User: The target is a DUF370 domain-containing protein from Thermotogales.

Target sequence: MSEAVARINENVYIVRDRVIAVIPITSTVSRRIRASSQLGGKMVNLSYGKECKSIVFMDSGHSLLLAEPALEVRKKIWG

Starting nanobody: DVQLVESGGGLVQPGGSLRLSCAASGFTSSVNGYGWFRQAPGKEREFIGAILWSGAVMFYAVSVKGRFTISRDNSKNTLYLQMNSLRPEDTAVYYCAAGSTLSRDEEEYQYWGQGTLVTVSS

In silico complex, binder last:
Amino acid sequence: MSEAVARINENVYIVRDRVIAVIPITSTVSRRIRASSQLGGKMVNLSYGKECKSIVFMDSGHSLLLAEPALEVRKKIWG
Amino acid sequence: DVQLVESGGGLVQPGGSLRLSCAASGFTSSVNGYGWFRQAPGKEREFIGAILWSGAVMFYAVSVKGRFTISRDNSKNTLYLQMNSLRPEDTAVYYCAAGSTLSRDEEEYQYWGQGTLVTVSS
């Protein structure tokens, strides 16, 4: 039973209790992401070529860019 | 330096399952992610999936469609690739890789194993 692991889509799986936050990507957030792109490879694009709509912050310091809206992602992670 | 050794390859029938192992040895604190790749004869190396060093994130190529699962055993410093519902087009040399970032791009991986052959044929 993988209740600890959230399936975000058919290709992306995230351990729920290692997530710090999930926020929507707005134009303001997008500018901040580009300004922070030099964070030593800890920003991972998992949108599979689609427009990024949310960002997930992991307790490891990694940021994950996702094509799913933040509300959808939050429901999958926290129910 | 990190050394990676794949094992578990072999001949398997279509529809079968196979579990590959990747033993990591040596040390570098700069590794953030592990990936699995494969290369069929005459084709370019193809990304299969990757896992964060902590095990908290896994992601996969569309081509494997939920048939493959990556896992890691921290106590043995070993990465696994569980392959289910195998098809002839899965025939390839399978490589594990380690890199400073978690990525689907092979250019982001600095350390590579020698590969293990998987043949799917009746």
């Amino acid at each position: 039973m993988s209740e600890a692991v959230a399936r975000i889509n058919e290709n992306v799986y995230i351990v729920r209790d290692r997530v710090i936050a999930v926020i929507p990507i707005t134009s303001t957030v997008s500018r901040r992401i580009r300004a922070s792109s030099q964070l030593g490879g800890k920003m991972v694009n998992l949108s599979y070529g689609k427009e990024c709509k949310s960002i997930v912050f992991m307790d490891s310091g990694h940021s994950l860019l996702l094509a799913e809206p933040a509300l959808e992602v939050r429901k999958k992670i926290w129910g | 330096d990190v050394q990676l050794v794949e094992s578990g390859g072999g001949l398997v029938q279509p529809g079968g399952s196979l579990r590959l192992s990747c033993a990591a040895s040596g040390f570098t604190s700069s590794v953030n992610g592990y990936g699995w790749f494969r290369q069929a004869p005459g084709k370019e190396r193809e990304f299969i999936g990757a896992i964060l060093w902590s095990g908290a994130v896994m992601f996969y190529a569309v081509s494997v469609k939920g048939r493959f699962t990556i896992s890691r055993d921290n106590s043995k410093n070993t990465l696994y690739l569980q392959m289910n519902s195998l098809r002839p087009e899965d025939t390839a040399v399978y490589y594990c890789a380690a890199g400073s970032t978690l990525s689907r791009d092979e250019e982001e991986y600095q350390y590579w194993g020698q590969g293990t052959l998987v043949t799917v044929s009746s």

The structures and binding effects here are all model predictions, so experiments might show something different.

Is the first design, A to F at position 56 with T to Y at position 101, beneficial, detrimental or neutral?

Advisor: Strongly detrimental, by prediction. In the parent, meaning the best design so far, binder A56 makes a backbone hydrogen bond with target V15 and rests against R18, while binder T101 hydrogen-bonds to target G41's backbone. With both aromatics, no reliable complex emerges. Crowding is plausible, but this pair doesn't isolate either mutation.

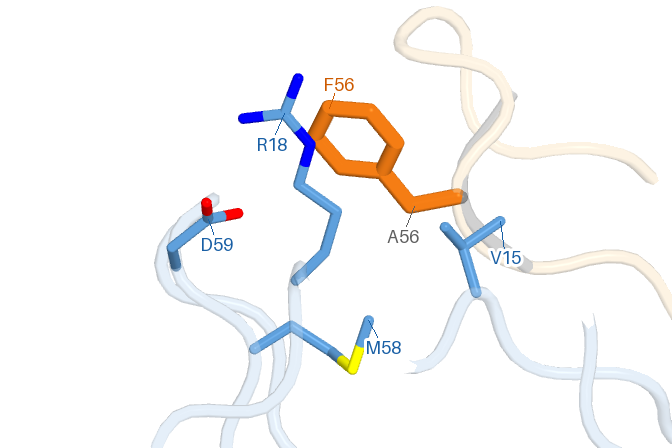
A to F at position 56 near target V15 and R18, with the old side chain gray, the new one orange and target residues blue. These views use one predicted model apiece and draw its polar contacts as dashes; some don't hold up in repeat predictions, and the text doesn't count them.

User: Does L to I at position 52 with F to V at position 59 damage binding?

Advisor: It doesn't; predicted binding is stable, and the parent stays. Binder I52 still touches target H62, while binder V59 keeps target V12 but loses L46. Binder Y60 also loses its hydrogen bond to target Y48. New contacts may compensate: binder N32 with target G40, and binder W53 with target S60 and H62.

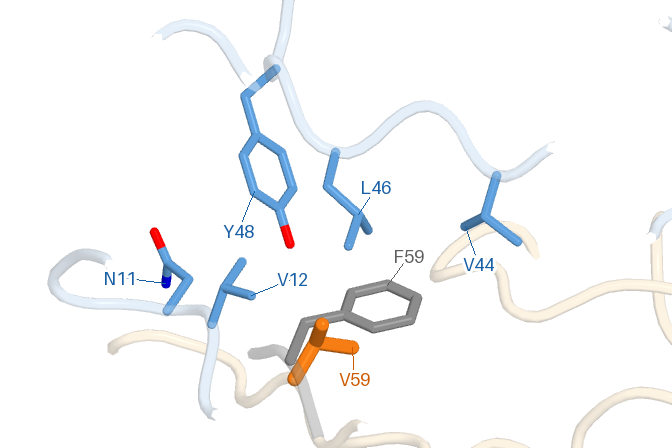
F to V at position 59, near target V12, V44 and L46.

User: Following F to G at position 59, how does the binder compare with the parent?

Advisor: It is predicted to bind far worse. Binder F59 lies against target V12 and L46. Glycine has no side chain to cover that hydrophobic patch, which may be why no convincing placement is found.

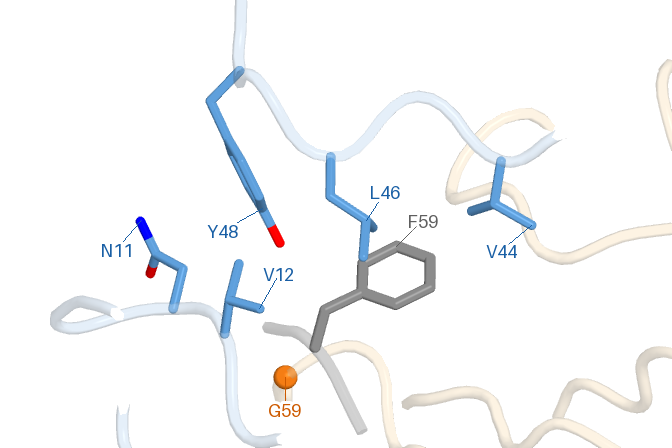
F to G at position 59, near target V12 and L46.

User: Choose a label for S to Y at position 54: beneficial, detrimental or neutral.

Advisor: Detrimental, with a large predicted loss. Binder S54 only grazes target R18, and with tyrosine the binding mode becomes uncertain. The ring may be too bulky here.

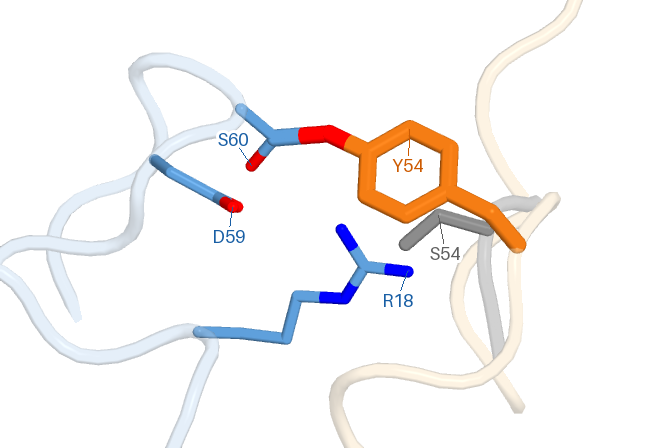
S to Y at position 54, near target R18, D59 and S60.

User: Assess whether A to Y at position 56 damages binding.

Advisor: It does; predicted binding suffers badly, with no dependable complex. Alanine probably lets the binder's backbone approach target V15 closely enough to hydrogen-bond, which a ring could obstruct.

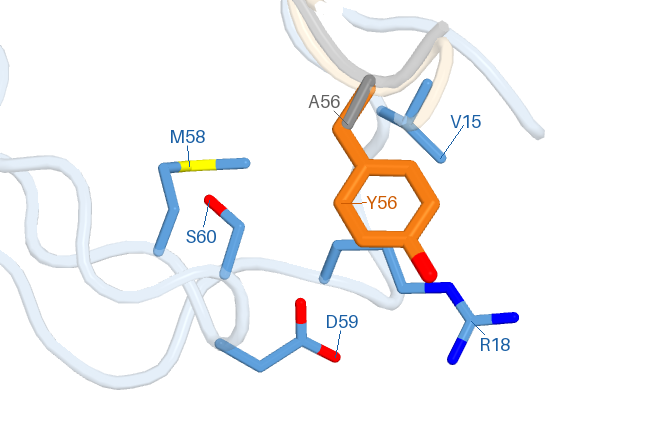
A to Y at position 56, near target V15 and R18.

User: How does Y to M at position 34 compare with the parent?

Advisor: It is expected to bind worse. Neither residue consistently touches the target, so contacts don't explain this. Tyrosine might support the binder's own loops.

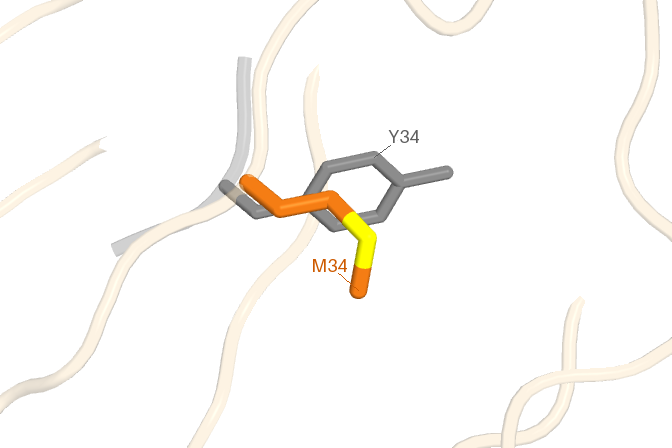
Y to M at position 34, with no target residue close enough to draw.

User: Which label fits A to W at position 56?

Advisor: Detrimental, and severely so in the prediction. Alanine's close fit against target V15 and R18 gives way to an uncertain arrangement, again suggesting limited room.

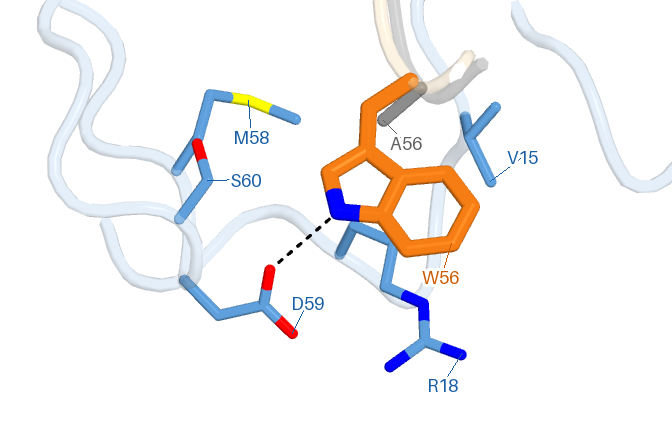
A to W at position 56, near target V15, R18 and M58.

User: Does F to R at position 59 harm binding?

Advisor: It does; computed binding falls sharply, and the binder has no clear placement. Target V12 and L46, which phenylalanine covers, are nonpolar and probably poor partners for a charge.

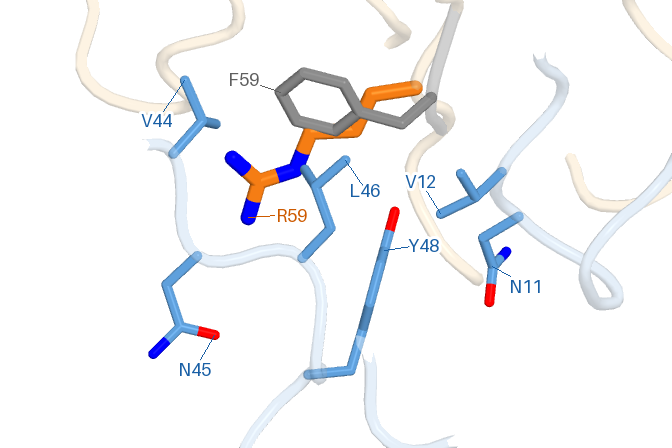
F to R at position 59, near target V12, V44 and L46.

User: After S to T at position 100, how does the binder compare?

Advisor: It is predicted to bind better and becomes the parent. Neither residue keeps a target contact, leaving the gain unexplained by the interface. Threonine's branched side chain might steady CDR3.

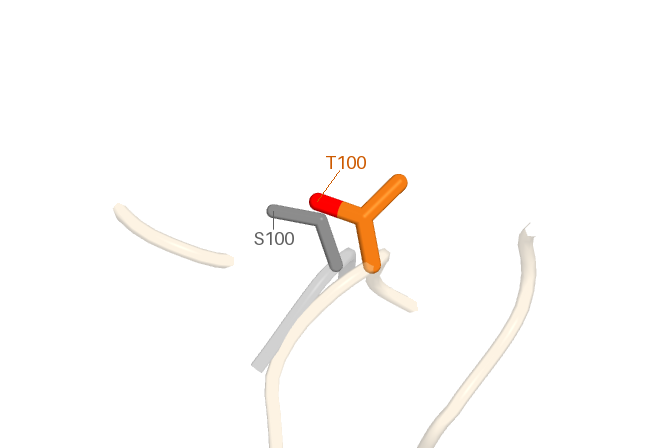
S to T at position 100, with no target residue in drawing range.

User: Is T to R at position 101 beneficial, detrimental or neutral?

Advisor: Beneficial in the model, and it carries forward. In the current parent, binder T101 only brushes target G41. Arginine settles against it, perhaps through its longer reach, and binder N32 gains contact with target H62.

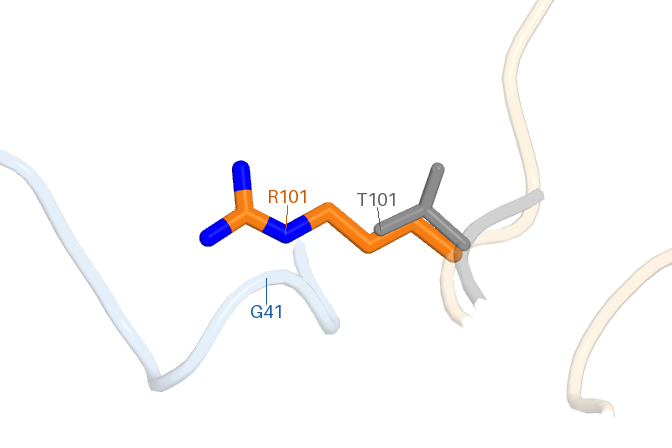
T to R at position 101, near target G41.

User: Assess whether V to I at position 57 damages binding.

Advisor: It doesn't; modelled binding holds steady, and the parent keeps valine. Isoleucine retains target M58 and L64 and adds H62. Binder A56 gains packing with target V15, but binder N32 loses target H62, and binder L102 trades target V44 for H62. These shifts may cancel.

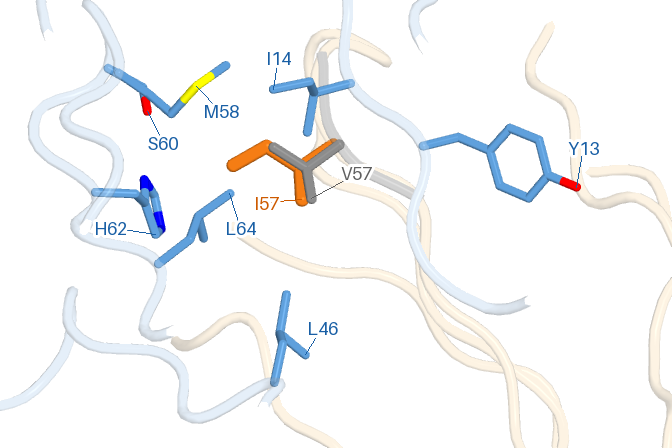
V to I at position 57, near target M58, H62 and L64.

User: Following R to L at position 101 and L to R at position 102, how does binding compare?

Advisor: It is predicted to be worse. Their target partners swap: binder R102 takes G41, while binder L101 hardly reaches V44. Binder L52 and W53 now meet target V44, and W53 hydrogen-bonds to target R18. However, target H62 loses binder N32 and L52, and target M58 loses binder V57. The original order seems to fit better.

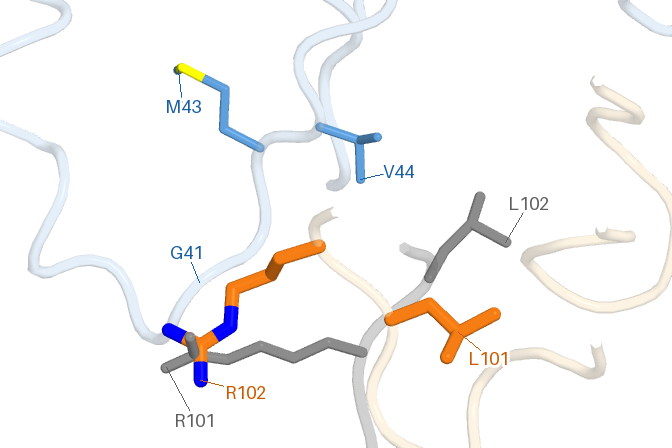
R to L at position 101 and L to R at position 102 near target G41 and V44, with the old binder laid onto the new pose.

User: Choose a label for V to H at position 57.

Advisor: Detrimental, by a wide predicted margin, with no trustworthy complex. Valine nestles against target M58 and L64. Since isoleucine is tolerated, histidine's polarity or ring shape is the likely problem.

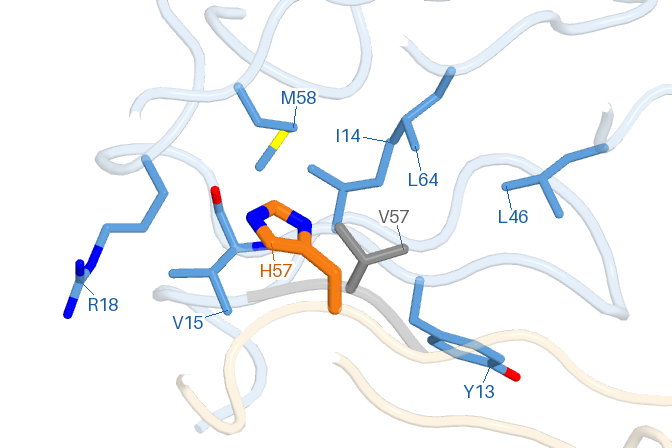
V to H at position 57 near target M58 and L64, with the variant laid onto the parent's pose.

User: Does A to Q at position 56 damage binding?

Advisor: It does; predicted binding suffers. Glutamine keeps alanine's contacts, adds packing with target V15 and M58, and hydrogen-bonds to target D59. Those gains don't explain the loss, though confining a longer polar side chain may cost more than it returns.

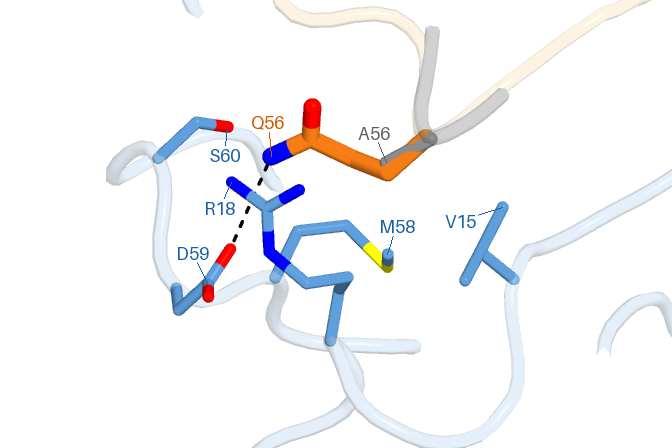
A to Q at position 56, near target V15, R18, M58 and D59.

User: With A to L at position 56, how does the binder compare with the parent?

Advisor: It is expected to bind far worse, with no settled position on the target. Leucine fares like the aromatics, suggesting that the space beside target V15 and R18 resists bulk generally. Flexible glutamine may adapt more easily.

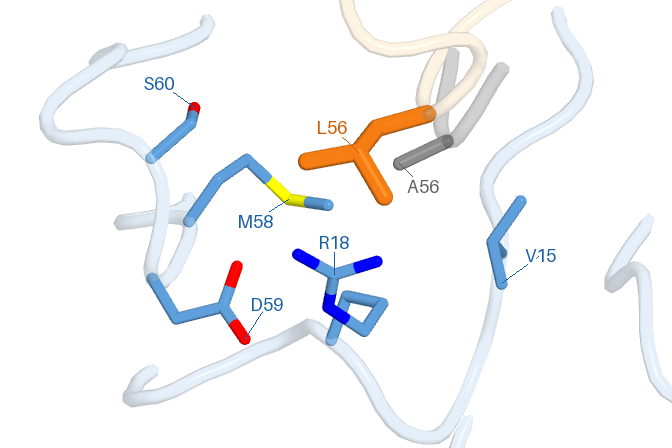
A to L at position 56, near target V15 and R18.

User: How would you label L to N at position 102?

Advisor: Strongly detrimental in the prediction. Binder L102 leans on target V44, whereas asparagine holds no lasting contact. Their sizes are similar, so hydrophobic character probably matters.

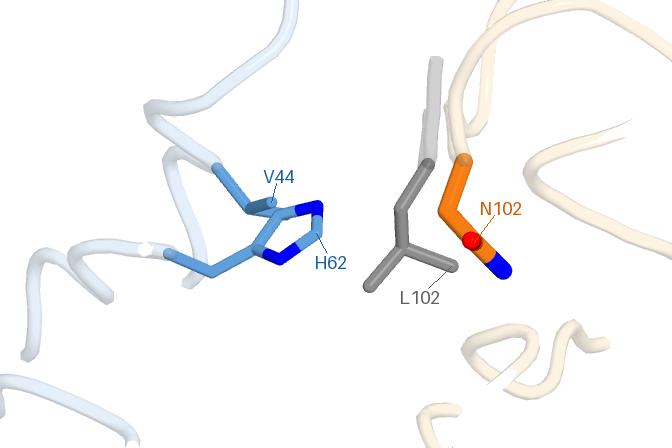
L to N at position 102, near target V44 and H62.

User: Assess whether N to Q at position 32 with S to D at position 54 damages binding.

Advisor: It doesn't; predicted binding improves, and both mutations join the parent. Binder Q32 hydrogen-bonds to target H62, which asparagine simply touches. Binder S54 has no steady contact in the previous parent, but D54 forms a salt bridge with target R18, despite lying near the like-charged target D59. Either mutation, or both, could supply the gain.

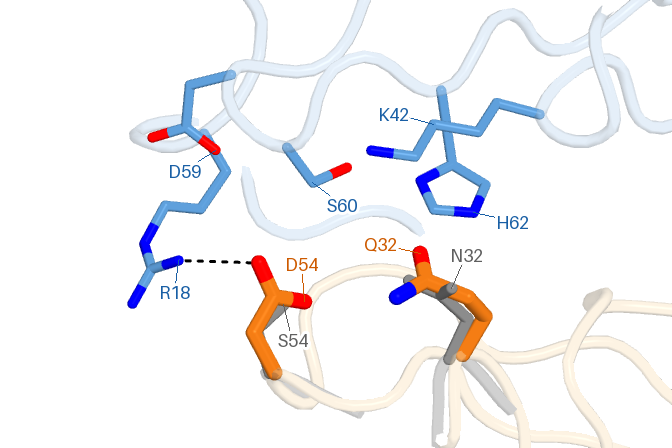
N to Q at position 32 and S to D at position 54, near target R18, D59 and H62.

User: Following R to H at position 101, how does the binder compare?

Advisor: It binds comparably in the model, and the parent keeps arginine. Both side chains rest on target G41, suggesting that this contact matters more than a full positive charge.

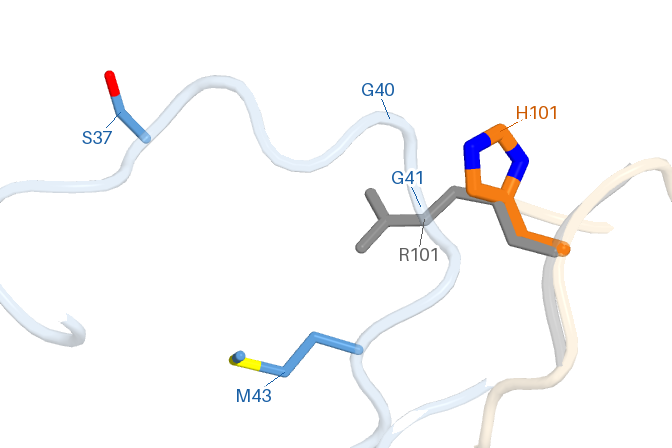
R to H at position 101, near target G40 and G41.

User: Is L to W at position 52 with R to T at position 104 beneficial, detrimental or neutral?

Advisor: Detrimental, with a large computed drop. Binder W52 keeps target H62 and adds M58 and L64, while binder T104 loses arginine's faint touch on target Y48. Binder D54 no longer sits near target D59, but binder V57 loses target M58 and binder L102 loses target V44. Tryptophan may displace useful packing, though neither mutation is tested alone.

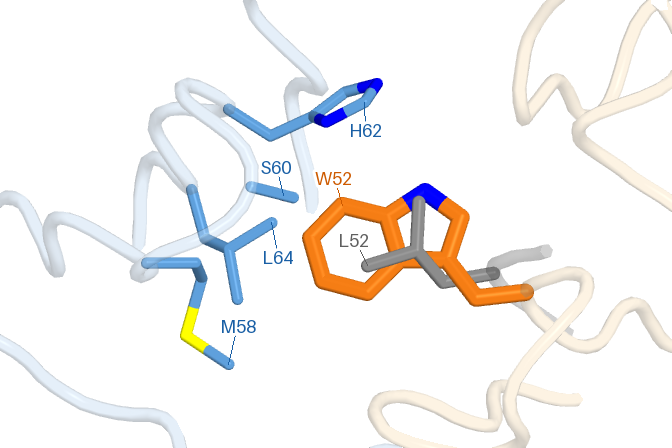
L to W at position 52, near target M58, H62 and L64.

User: Which design is best overall, and what does this target want from a binder?

Advisor: The best combines N to Q at position 32, S to D at position 54, S to T at position 100 and T to R at position 101, numbered sequentially along the chain. It is predicted to bind far better than the start, with a confidently modelled interface.

Final sequence: DVQLVESGGGLVQPGGSLRLSCAASGFTSSVQGYGWFRQAPGKEREFIGAILWDGAVMFYAVSVKGRFTISRDNSKNTLYLQMNSLRPEDTAVYYCAAGTRLSRDEEEYQYWGQGTLVTVSS

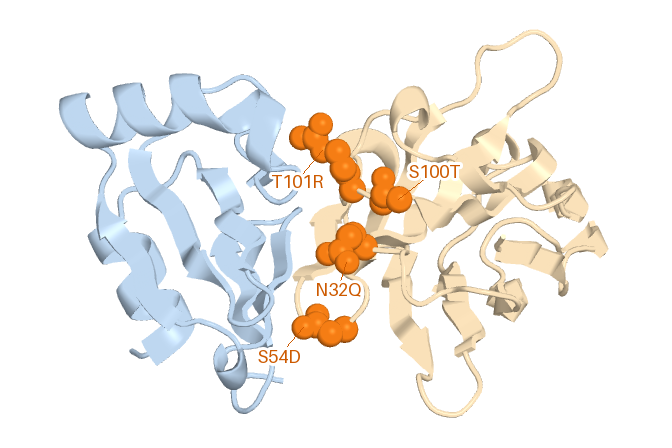
The whole final complex, with the target pale blue, the binder pale orange and side chains that differ from the start as orange spheres.

The predictions favor an interface built on backbone hydrogen bonds from binder A56, M58 and Y60 to target V15, Y13 and N11, respectively. Around these, they favor hydrophobic side chains: binder L52 against target H62, valine or isoleucine at binder position 57 against target M58 and L64, binder F59 over target V12, V44 and L46, and binder L102 on target V44.

At the edges, they favor binder Q32 and D54 together, facing target H62 and R18, and arginine or histidine at binder position 101 against target G41. Binder Y34 and T100 are preferred even without steady target contacts.

On the binder, the predictions argue against enlarging A56, putting tyrosine at 54, stripping or charging the side chain at 59, and placing polar residues at 57 or 102. Extra contacts from a larger side chain do not by themselves mean better predicted binding.